# Side-chain changes in a nanobody against an Erysipelotrichales hydrolase

The target was a hydrolase from Erysipelotrichales, possibly a single domain of it.

Target sequence: MVKQMHELKYEGHTFVLFHYPIAEWNGFYHGAIHLHGHQHNHAVVNYRNRDNGLLRYDVGVDANAMAPVSIQEIIAFFE

Starting nanobody, numbered sequentially rather than by an antibody scheme: QVQLVESGGGLVQAGGSLRLSCAASGNSFRIAVWGWYRQTPGSQRELVATIFTFRDVDAGNTNYVDSVKGRFTISGDNAKNTVYLQMSSLKPEDTAVYYCNLEALPLFESDFYEYWGQGTQVTVSS

Predicted starting complex, target first:
């Protein structure tokens, strides 16, 4: 399991990685995108979060049509 | 079964350099956080450096403990599933067992897993 929060800056976006979904993260109000796994969510959860303005994304294959998602796909998802 | 194999440790004079390598086998990863930790007898493992990577992106954010900034460089080679620690200007206080750590999402999984290497001894003599 990921024990620490990790930040990645890429192409003008900030990503915050943690194994579990969390309610708020560093840069939450400034457009930072939270990436997590573990929950085995169906894809609807990512769409629901986006519809609610919540920049939280389940990167596991269960939430992404059983395929690995790319960082570019995640960026496009929230545009 | 993922295995991490460290190499590159050894004995070196103060002021010298070593390059540690850690290669992962048994899987491929979409998202990975590689880390180097070090430990002396009687102490807890100390984080030395991390690198956060996506498999299809050459960019990686790095972080270092203050005591090694400017002396150590962590880098990755996604094609080889390998992380490196270039250690320069080594001091006797850098003497420790260095452990590779990987916290990663395998390509076709929904869970992050943690892996540890066996450790490699670095000894810096005066």
């Amino acid at each position: 399991m990921v024990k620490q929060m990790h930040e990645l800056k890429y192409e003008g976006h900030t990503f915050v990685l943690f194994h579990y979904p969390i309610a708020e993260w560093n840069g939450f109000y400034h457009g930072a995108i939270h990436l997590h796994g573990h929950q085995h969510n169906h894809a609807v959860v990512n769409y629901r979060n986006r519809d609610n303005g919540l920049l939280r994304y389940d990167v596991g294959v269960d939430a992404n049509a059983m395929a690995p998602v790319s960082i570019q796909e995640i960026i496009a998802f929230f545009e | 079964q993922v295995q991490l194999v460290e190499s590159g440790g050894g004995l070196v004079q103060a002021g010298g350099s070593l390059r540690l390598s850690c290669a992962a086998s048994g899987n491929s990863f979409r998202i990975a956080v590689w880390g180097w930790y070090r430990q002396t007898p009687g102490s807890q493992r100390e984080l030395v450096a991390t690198i956060f990577t996506f498999r299809d992106v050459d960019a990686g954010n790095t972080n270092y403990v203050d005591s090694v900034k400017g002396r150590f460089t962590i880098s990755g080679d996604n094609a080889k599933n390998t992380v490196y620690l270039q250690m320069s200007s080594l001091k006797p206080e850098d003497t420790a067992v260095y452990y590779c750590n990987l916290e990663a999402l395998p390509l076709f999984e929904s869970d992050f897993y943690e892996y540890w290497g066996q450790g490699t001894q670095v000894t810096v003599s005066s």

All structures and binding effects here are model predictions, and experiments might show something different.

## Leu105Pro and Glu114Asn

When it came to Leu105Pro and Glu114Asn, both in the binder's CDR3 loop, predicted binding got worse. Neither the starting design nor this variant could be placed reliably on the target, so no contacts explained the decline. Proline restricts the backbone and asparagine removes glutamate's charge, and either could have mattered. The start remained the parent sequence, on which further changes were made.

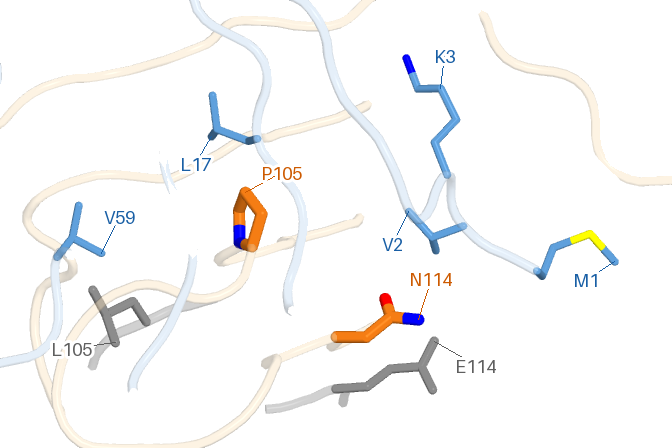
Leu105Pro and Glu114Asn near target Met1, Lys3, Leu17 and Val59, with old side chains in gray, new ones in orange and target residues in blue. In every panel, a dashed line is a polar contact in that particular model; the text counts only contacts that most of the models share.

## Asp111Asn and Phe112Leu

Given Asp111Asn and Phe112Leu in CDR3, the variant was expected to bind about as well as the parent sequence. One change neutralized a charge, and the other replaced an aromatic ring with a smaller hydrophobic group. With the pose still uncertain, the tie said little about either position, and neither change was kept.

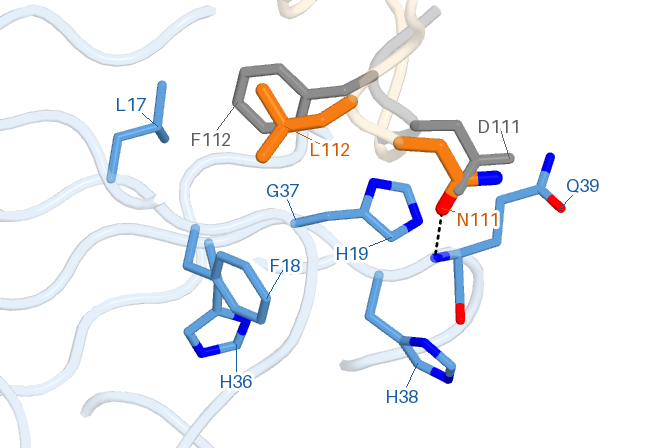
Asp111Asn and Phe112Leu with target Leu17, His19, His36, Gly37 and His38.

## Val57Ser and Asp111Gly

The model suggested that Val57Ser in CDR2, with Asp111Gly in CDR3, left affinity lower than before. The pair removed a hydrophobic branch and an acidic side chain. No dependable pose showed which loss mattered, and the parent sequence stood.

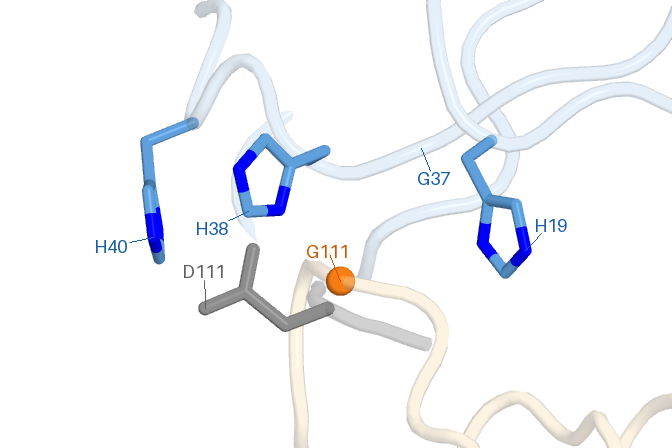
Asp111Gly with target His19, Gly37, His38 and His40.

## Phe52Tyr and Leu107Phe

Following Phe52Tyr in CDR2 and Leu107Phe in CDR3, the binder was predicted to hold the target less tightly. Both side chains grew, one by a hydroxyl and the other into a ring. The binding geometry remained unresolved, so crowding was only a guess. Both changes were dropped.

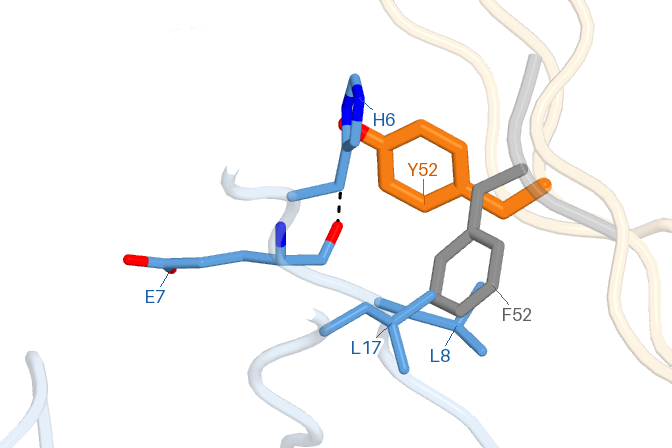
Phe52Tyr with target His6, Glu7, Leu8 and Leu17.

## Phe112Met and Glu114Ile

With Phe112Met and Glu114Ile in CDR3, computed binding got worse. A rigid ring became a flexible chain, and an acid became a branched hydrophobic residue. There were again no reliable contacts to interpret, and the pair was discarded.

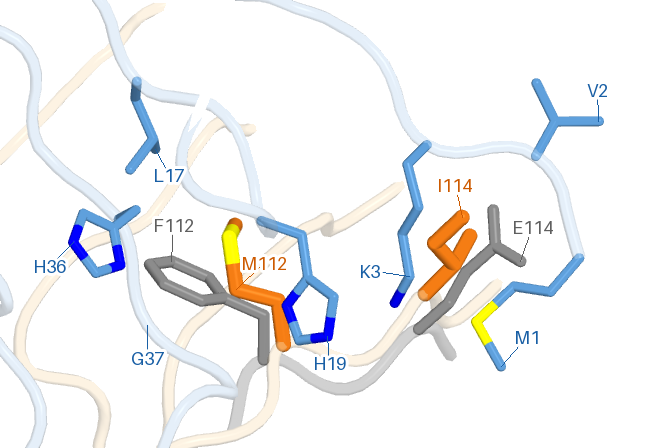
Phe112Met and Glu114Ile with target Met1, Lys3, Leu17, His19 and His36.

## Phe52Gly and Ser110Arg

Given Phe52Gly in CDR2 and Ser110Arg in CDR3, the variant was expected to roughly equal the parent sequence. These were drastic changes, removing a ring and adding a long, positive side chain. A tie between two poorly placed binders did not show that either was harmless, and neither was adopted.

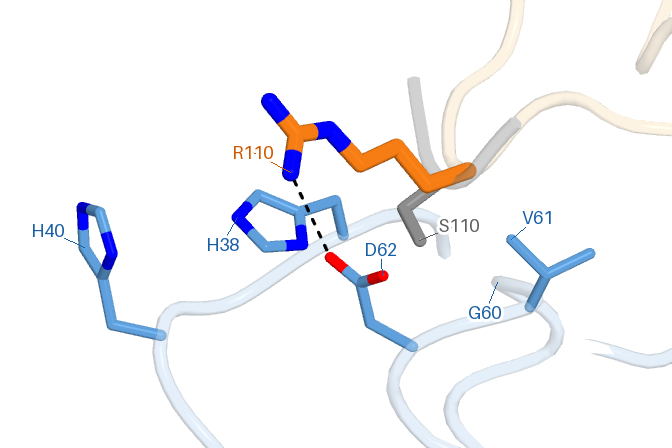
Ser110Arg with target His38, His40, Gly60, Val61 and Asp62.

## Phe54Glu and Glu109Tyr

The model suggested that Phe54Glu in CDR2, with Glu109Tyr in CDR3, lowered affinity. In effect, an aromatic group and a negative charge traded loops. Without a trustworthy pose, the cost could not be traced to either, and the parent sequence was retained.

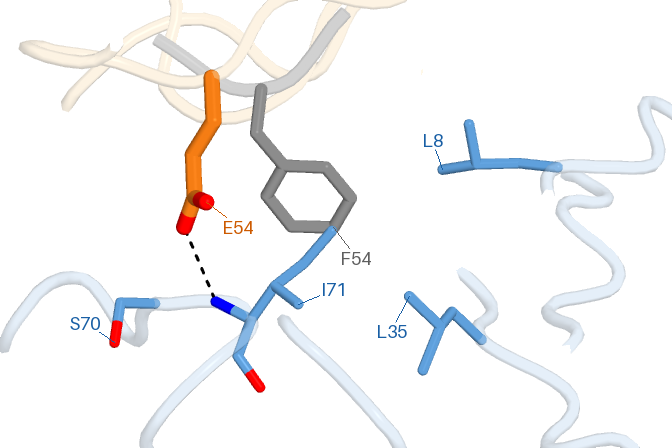
Phe54Glu with target Leu8, Leu35, Ser70 and Ile71.

## Ser110Leu

Following Ser110Leu alone, the binder was predicted to bind less tightly, and the change was rejected. Its placement stayed uncertain. Leucine is bulkier than serine and its side chain cannot form hydrogen bonds, so this CDR3 position perhaps preferred something polar.

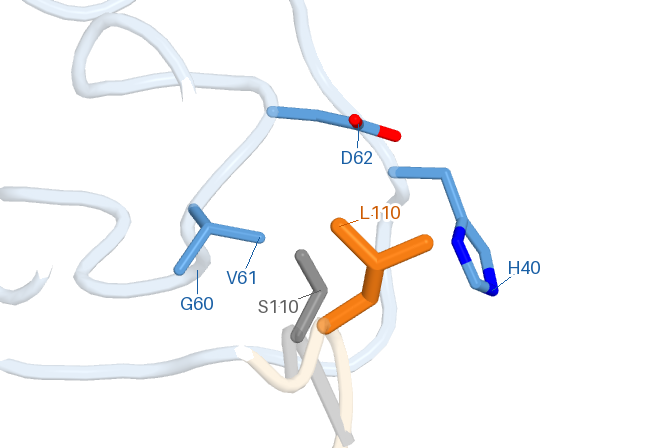
Ser110Leu with target His40, Gly60, Val61 and Asp62.

## Ser110Asn and Asp111Gly

When it came to Ser110Asn and Asp111Gly in CDR3, predicted binding got better, and a credible pose emerged. Binder Asn110 formed a backbone-to-backbone hydrogen bond with target His38. It also hydrogen-bonded to target His40 and Asp62 and to the backbone of Val61 and Asp62, while resting against His40, Gly60 and Asp62. Binder Gly111 only grazed target His38.

Asparagine's short amide both donates and accepts hydrogen bonds, which plausibly suited these polar target loops. Glycine may have helped CDR3 bend into place, although it had brought no gain alongside Val57Ser. The two contributions could not be separated, and both changes entered the parent sequence.

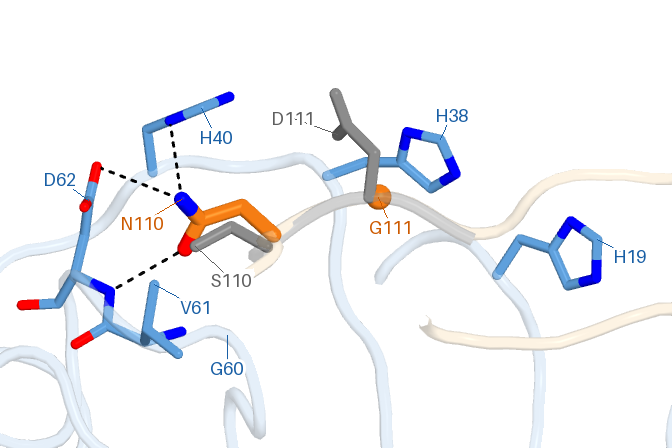
Ser110Asn and Asp111Gly with target His19, His38, His40, Gly60, Val61 and Asp62.

## Phe108Tyr and Tyr113Glu

Given Phe108Tyr and Tyr113Glu in CDR3, the variant was expected to surpass the parent sequence. Binder residue 108 lay against target Pro68 both before and after, a common pairing of an aromatic ring with proline. Residue 113 had no persistent contact with the target in either form. The contacts therefore did not explain the gain, and both changes were carried forward.

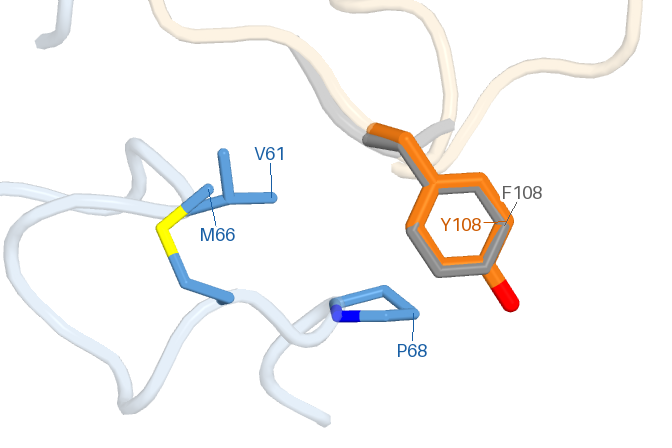
Phe108Tyr with target Val61, Met66 and Pro68.

## Arg30Ser

The model suggested that Arg30Ser in CDR1 left affinity far higher than before. Binder Arg30 had hydrogen-bonded to the backbone of target Val59 and leaned on Pro68 and Val69, whereas serine merely brushed Pro68. Elsewhere, binder Tyr108 gained contact with target Ala67, and binder Phe112 lost contact with target His36.

Giving up a hydrogen bond can pay. The long, charged arginine may have been costly to confine against these nonpolar residues, or may have kept CDR3 from settling. Ser30 joined the parent sequence.

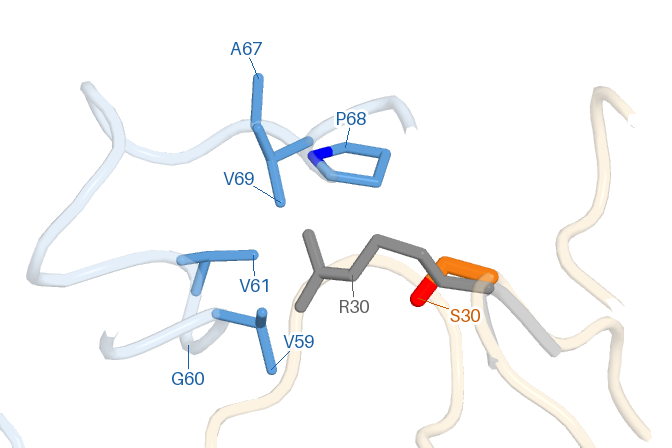
Arg30Ser with target Val59, Ala67, Pro68 and Val69.

## Ser30Trp and Asn110Gly

Following Ser30Trp in CDR1 and Asn110Gly in CDR3, the binder was predicted to bind far less tightly, and its pose became unreliable. Tryptophan put bulk where serine had lightly met target Pro68, while glycine removed the amide at the site bordered by target His40, Val61 and Asp62. Either crowding or lost hydrogen bonds could have been responsible. Neither change was kept.

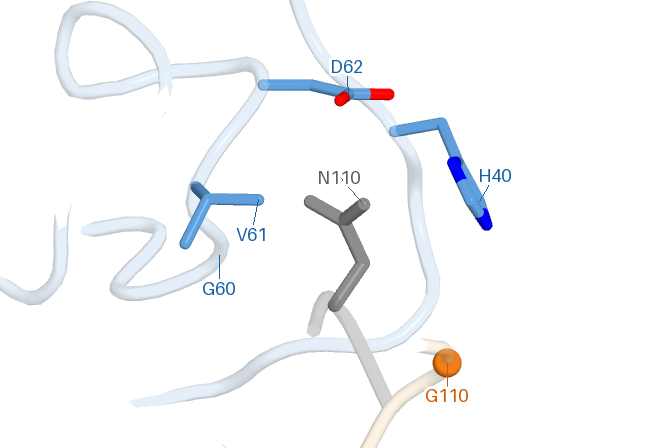
Asn110Gly with target His40, Gly60, Val61 and Asp62, the variant overlaid on the parent sequence's pose.

## Phe54Tyr and Asn110Phe

With Phe54Tyr in CDR2 and Asn110Phe in CDR3, computed binding got much worse. Binder Phe54 had nestled among target Leu8, Leu35, Ser70, Ile71 and Ile74. Tyrosine kept only Ser70 and Ile71 from that group and added a hydrogen bond to the backbone of target Val69. Binder Phe110 retained the backbone bond to target His38 and lay against His38 and His40, but lost asparagine's other hydrogen bonds.

New contacts, from binder Asn61 to target Lys9 and binder Phe112 to target His36, did not compensate. The pair seemed to put a polar group in a greasy site and a greasy group in a polar one, and it was discarded.

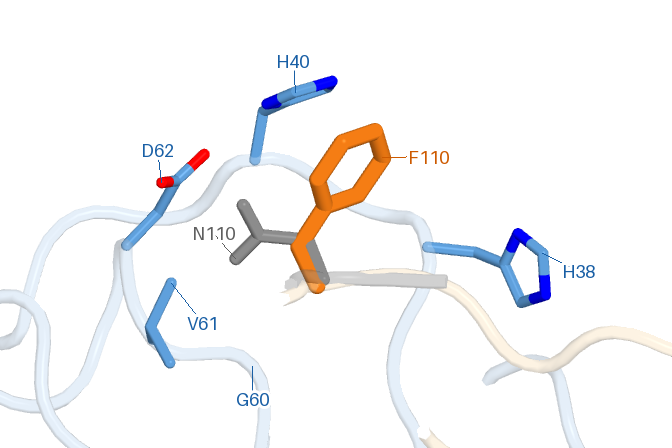
Asn110Phe with target His38, His40, Gly60, Val61 and Asp62.

## Phe54Pro and Asp56Ser

Given Phe54Pro and Asp56Ser in CDR2, the variant was expected to fall far short of the parent sequence, and it could not be placed with confidence. Proline removed the ring from the hydrophobic patch around target Leu8 and Leu35. Binder Asp56 had touched target Ser70 and hydrogen-bonded to the backbone of Ile71, at the start of a helix, where an acid is often favorable. Either loss might have loosened CDR2, and both changes were dropped.

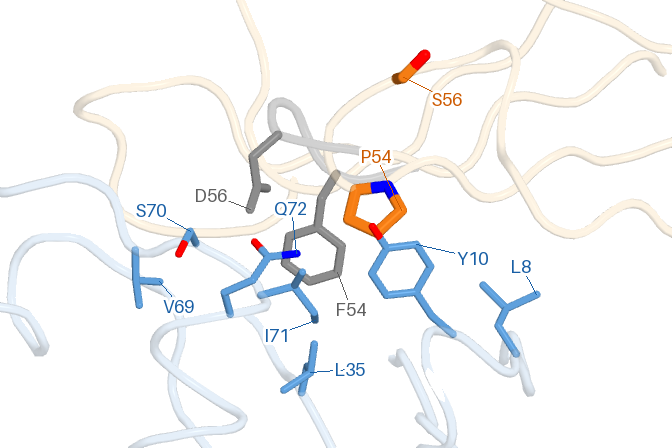
Phe54Pro and Asp56Ser with target Leu8, Leu35, Ser70 and Ile71.

## Ser30Gly and Tyr108Asp

The model suggested that Ser30Gly in CDR1, with Tyr108Asp in CDR3, left affinity far lower. Binder Gly30 made no lasting contact, where serine had brushed target Pro68. Binder Tyr108 had covered target Ala67 and Pro68, but aspartate only skimmed His38 and Val61.

The whole pose shifted. Binder Arg55 now met target Pro68, while binder Phe52 lost target Glu7 and binder Phe54 lost target Leu35 and Ile74. The ring at 108 may have helped position the entire binder, though Gly30 could also have contributed. The parent sequence stood.

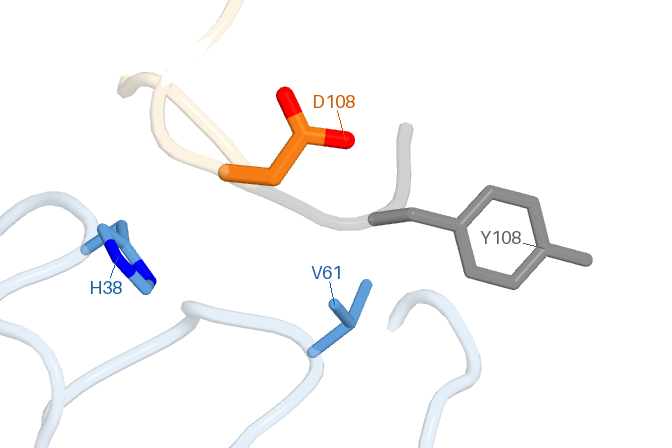
Tyr108Asp with target His38 and Val61, the old binder overlaid on the new pose.

## Leu105Tyr and Asn110Asp

Following Leu105Tyr and Asn110Asp in CDR3, the binder was predicted to bind much more weakly, with no dependable pose. Binder Leu105 had rested on target Val59, where tyrosine may have been too large. Aspartate matches asparagine's shape but lacks its side-chain hydrogen donor, and its charge might have repelled target Asp62. The effects were not separable, and neither change was kept.

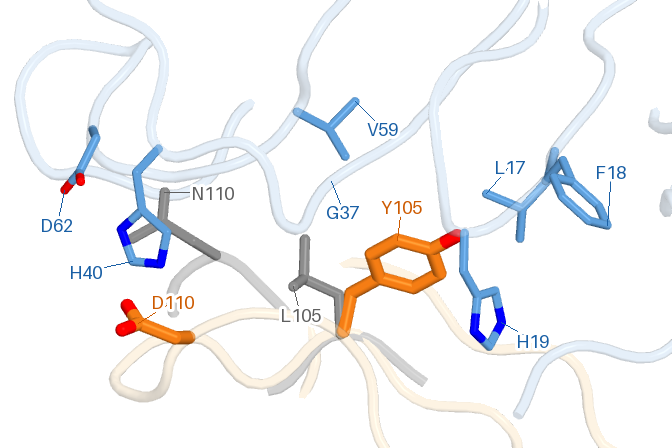
Leu105Tyr and Asn110Asp with target Leu17, His19, His40, Val59 and Asp62, the variant overlaid on the parent sequence's pose.

## Phe112Tyr

When it came to Phe112Tyr alone, predicted binding got much worse and the pose was no longer reliable. In CDR3, binder Phe112 had fitted among target Leu17, His19, Gly37, His38 and Val59, with a backbone hydrogen bond to His38. Tyrosine adds only a hydroxyl, which suggested that the site lacked either room or a bonding partner for it. The change was rejected.

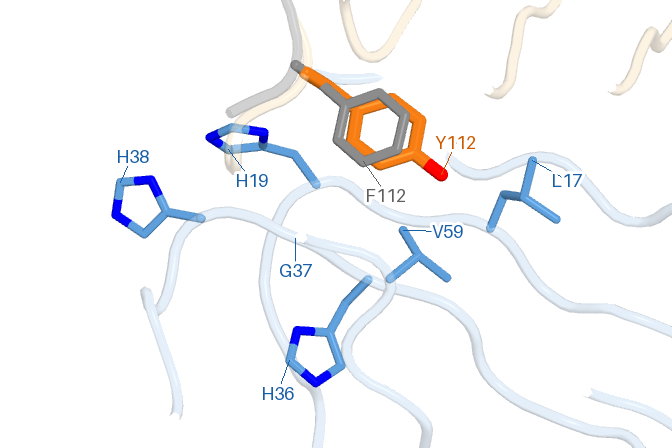
Phe112Tyr with target Leu17, His19, Gly37, His38 and Val59.

## The resulting design

The best design carried Arg30Ser, Phe108Tyr, Ser110Asn, Asp111Gly and Tyr113Glu. It was predicted to bind far better than the start, with moderate confidence in its interface.

Final sequence: QVQLVESGGGLVQAGGSLRLSCAASGNSFSIAVWGWYRQTPGSQRELVATIFTFRDVDAGNTNYVDSVKGRFTISGDNAKNTVYLQMSSLKPEDTAVYYCNLEALPLYENGFEEYWGQGTQVTVSS

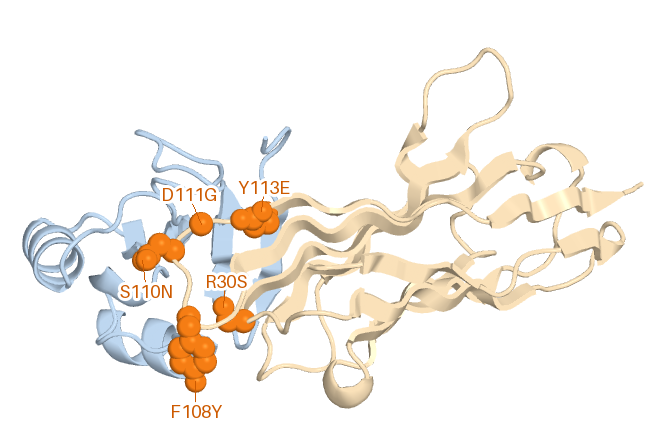
The final complex, with the target in pale blue, the binder in pale orange and side chains that differ from the start as orange spheres.

## What this target wants from a binder

The predictions favored hydrophobic rings on the target's nonpolar patches: binder Phe112 by target Leu17 and Val59, binder Phe54 among target Leu8, Leu35, Ile71 and Ile74, and binder Tyr108 over target Ala67 and Pro68. Binder Phe52, against target His6, Glu7, Leu8 and Leu17, and binder Leu105, against target Val59, extended this packing.

For the polar loops around target His38, His40 and Asp62, they favored a short, neutral amide at binder position 110, with glycine beside it. Further hydrogen bonds ran from binder Asp56 to the backbone of target Ile71, from binder Glu103 to target His6 and His19, and between the backbones of binder Glu109 and target Val61.

The clearest lessons, from single changes, were to prefer serine over arginine at binder position 30 and to avoid tyrosine at 112 and leucine at 110. Paired changes argued more tentatively against tryptophan or glycine at 30, polar groups or proline at 54, aspartate at 108, and glycine, phenylalanine or aspartate at 110.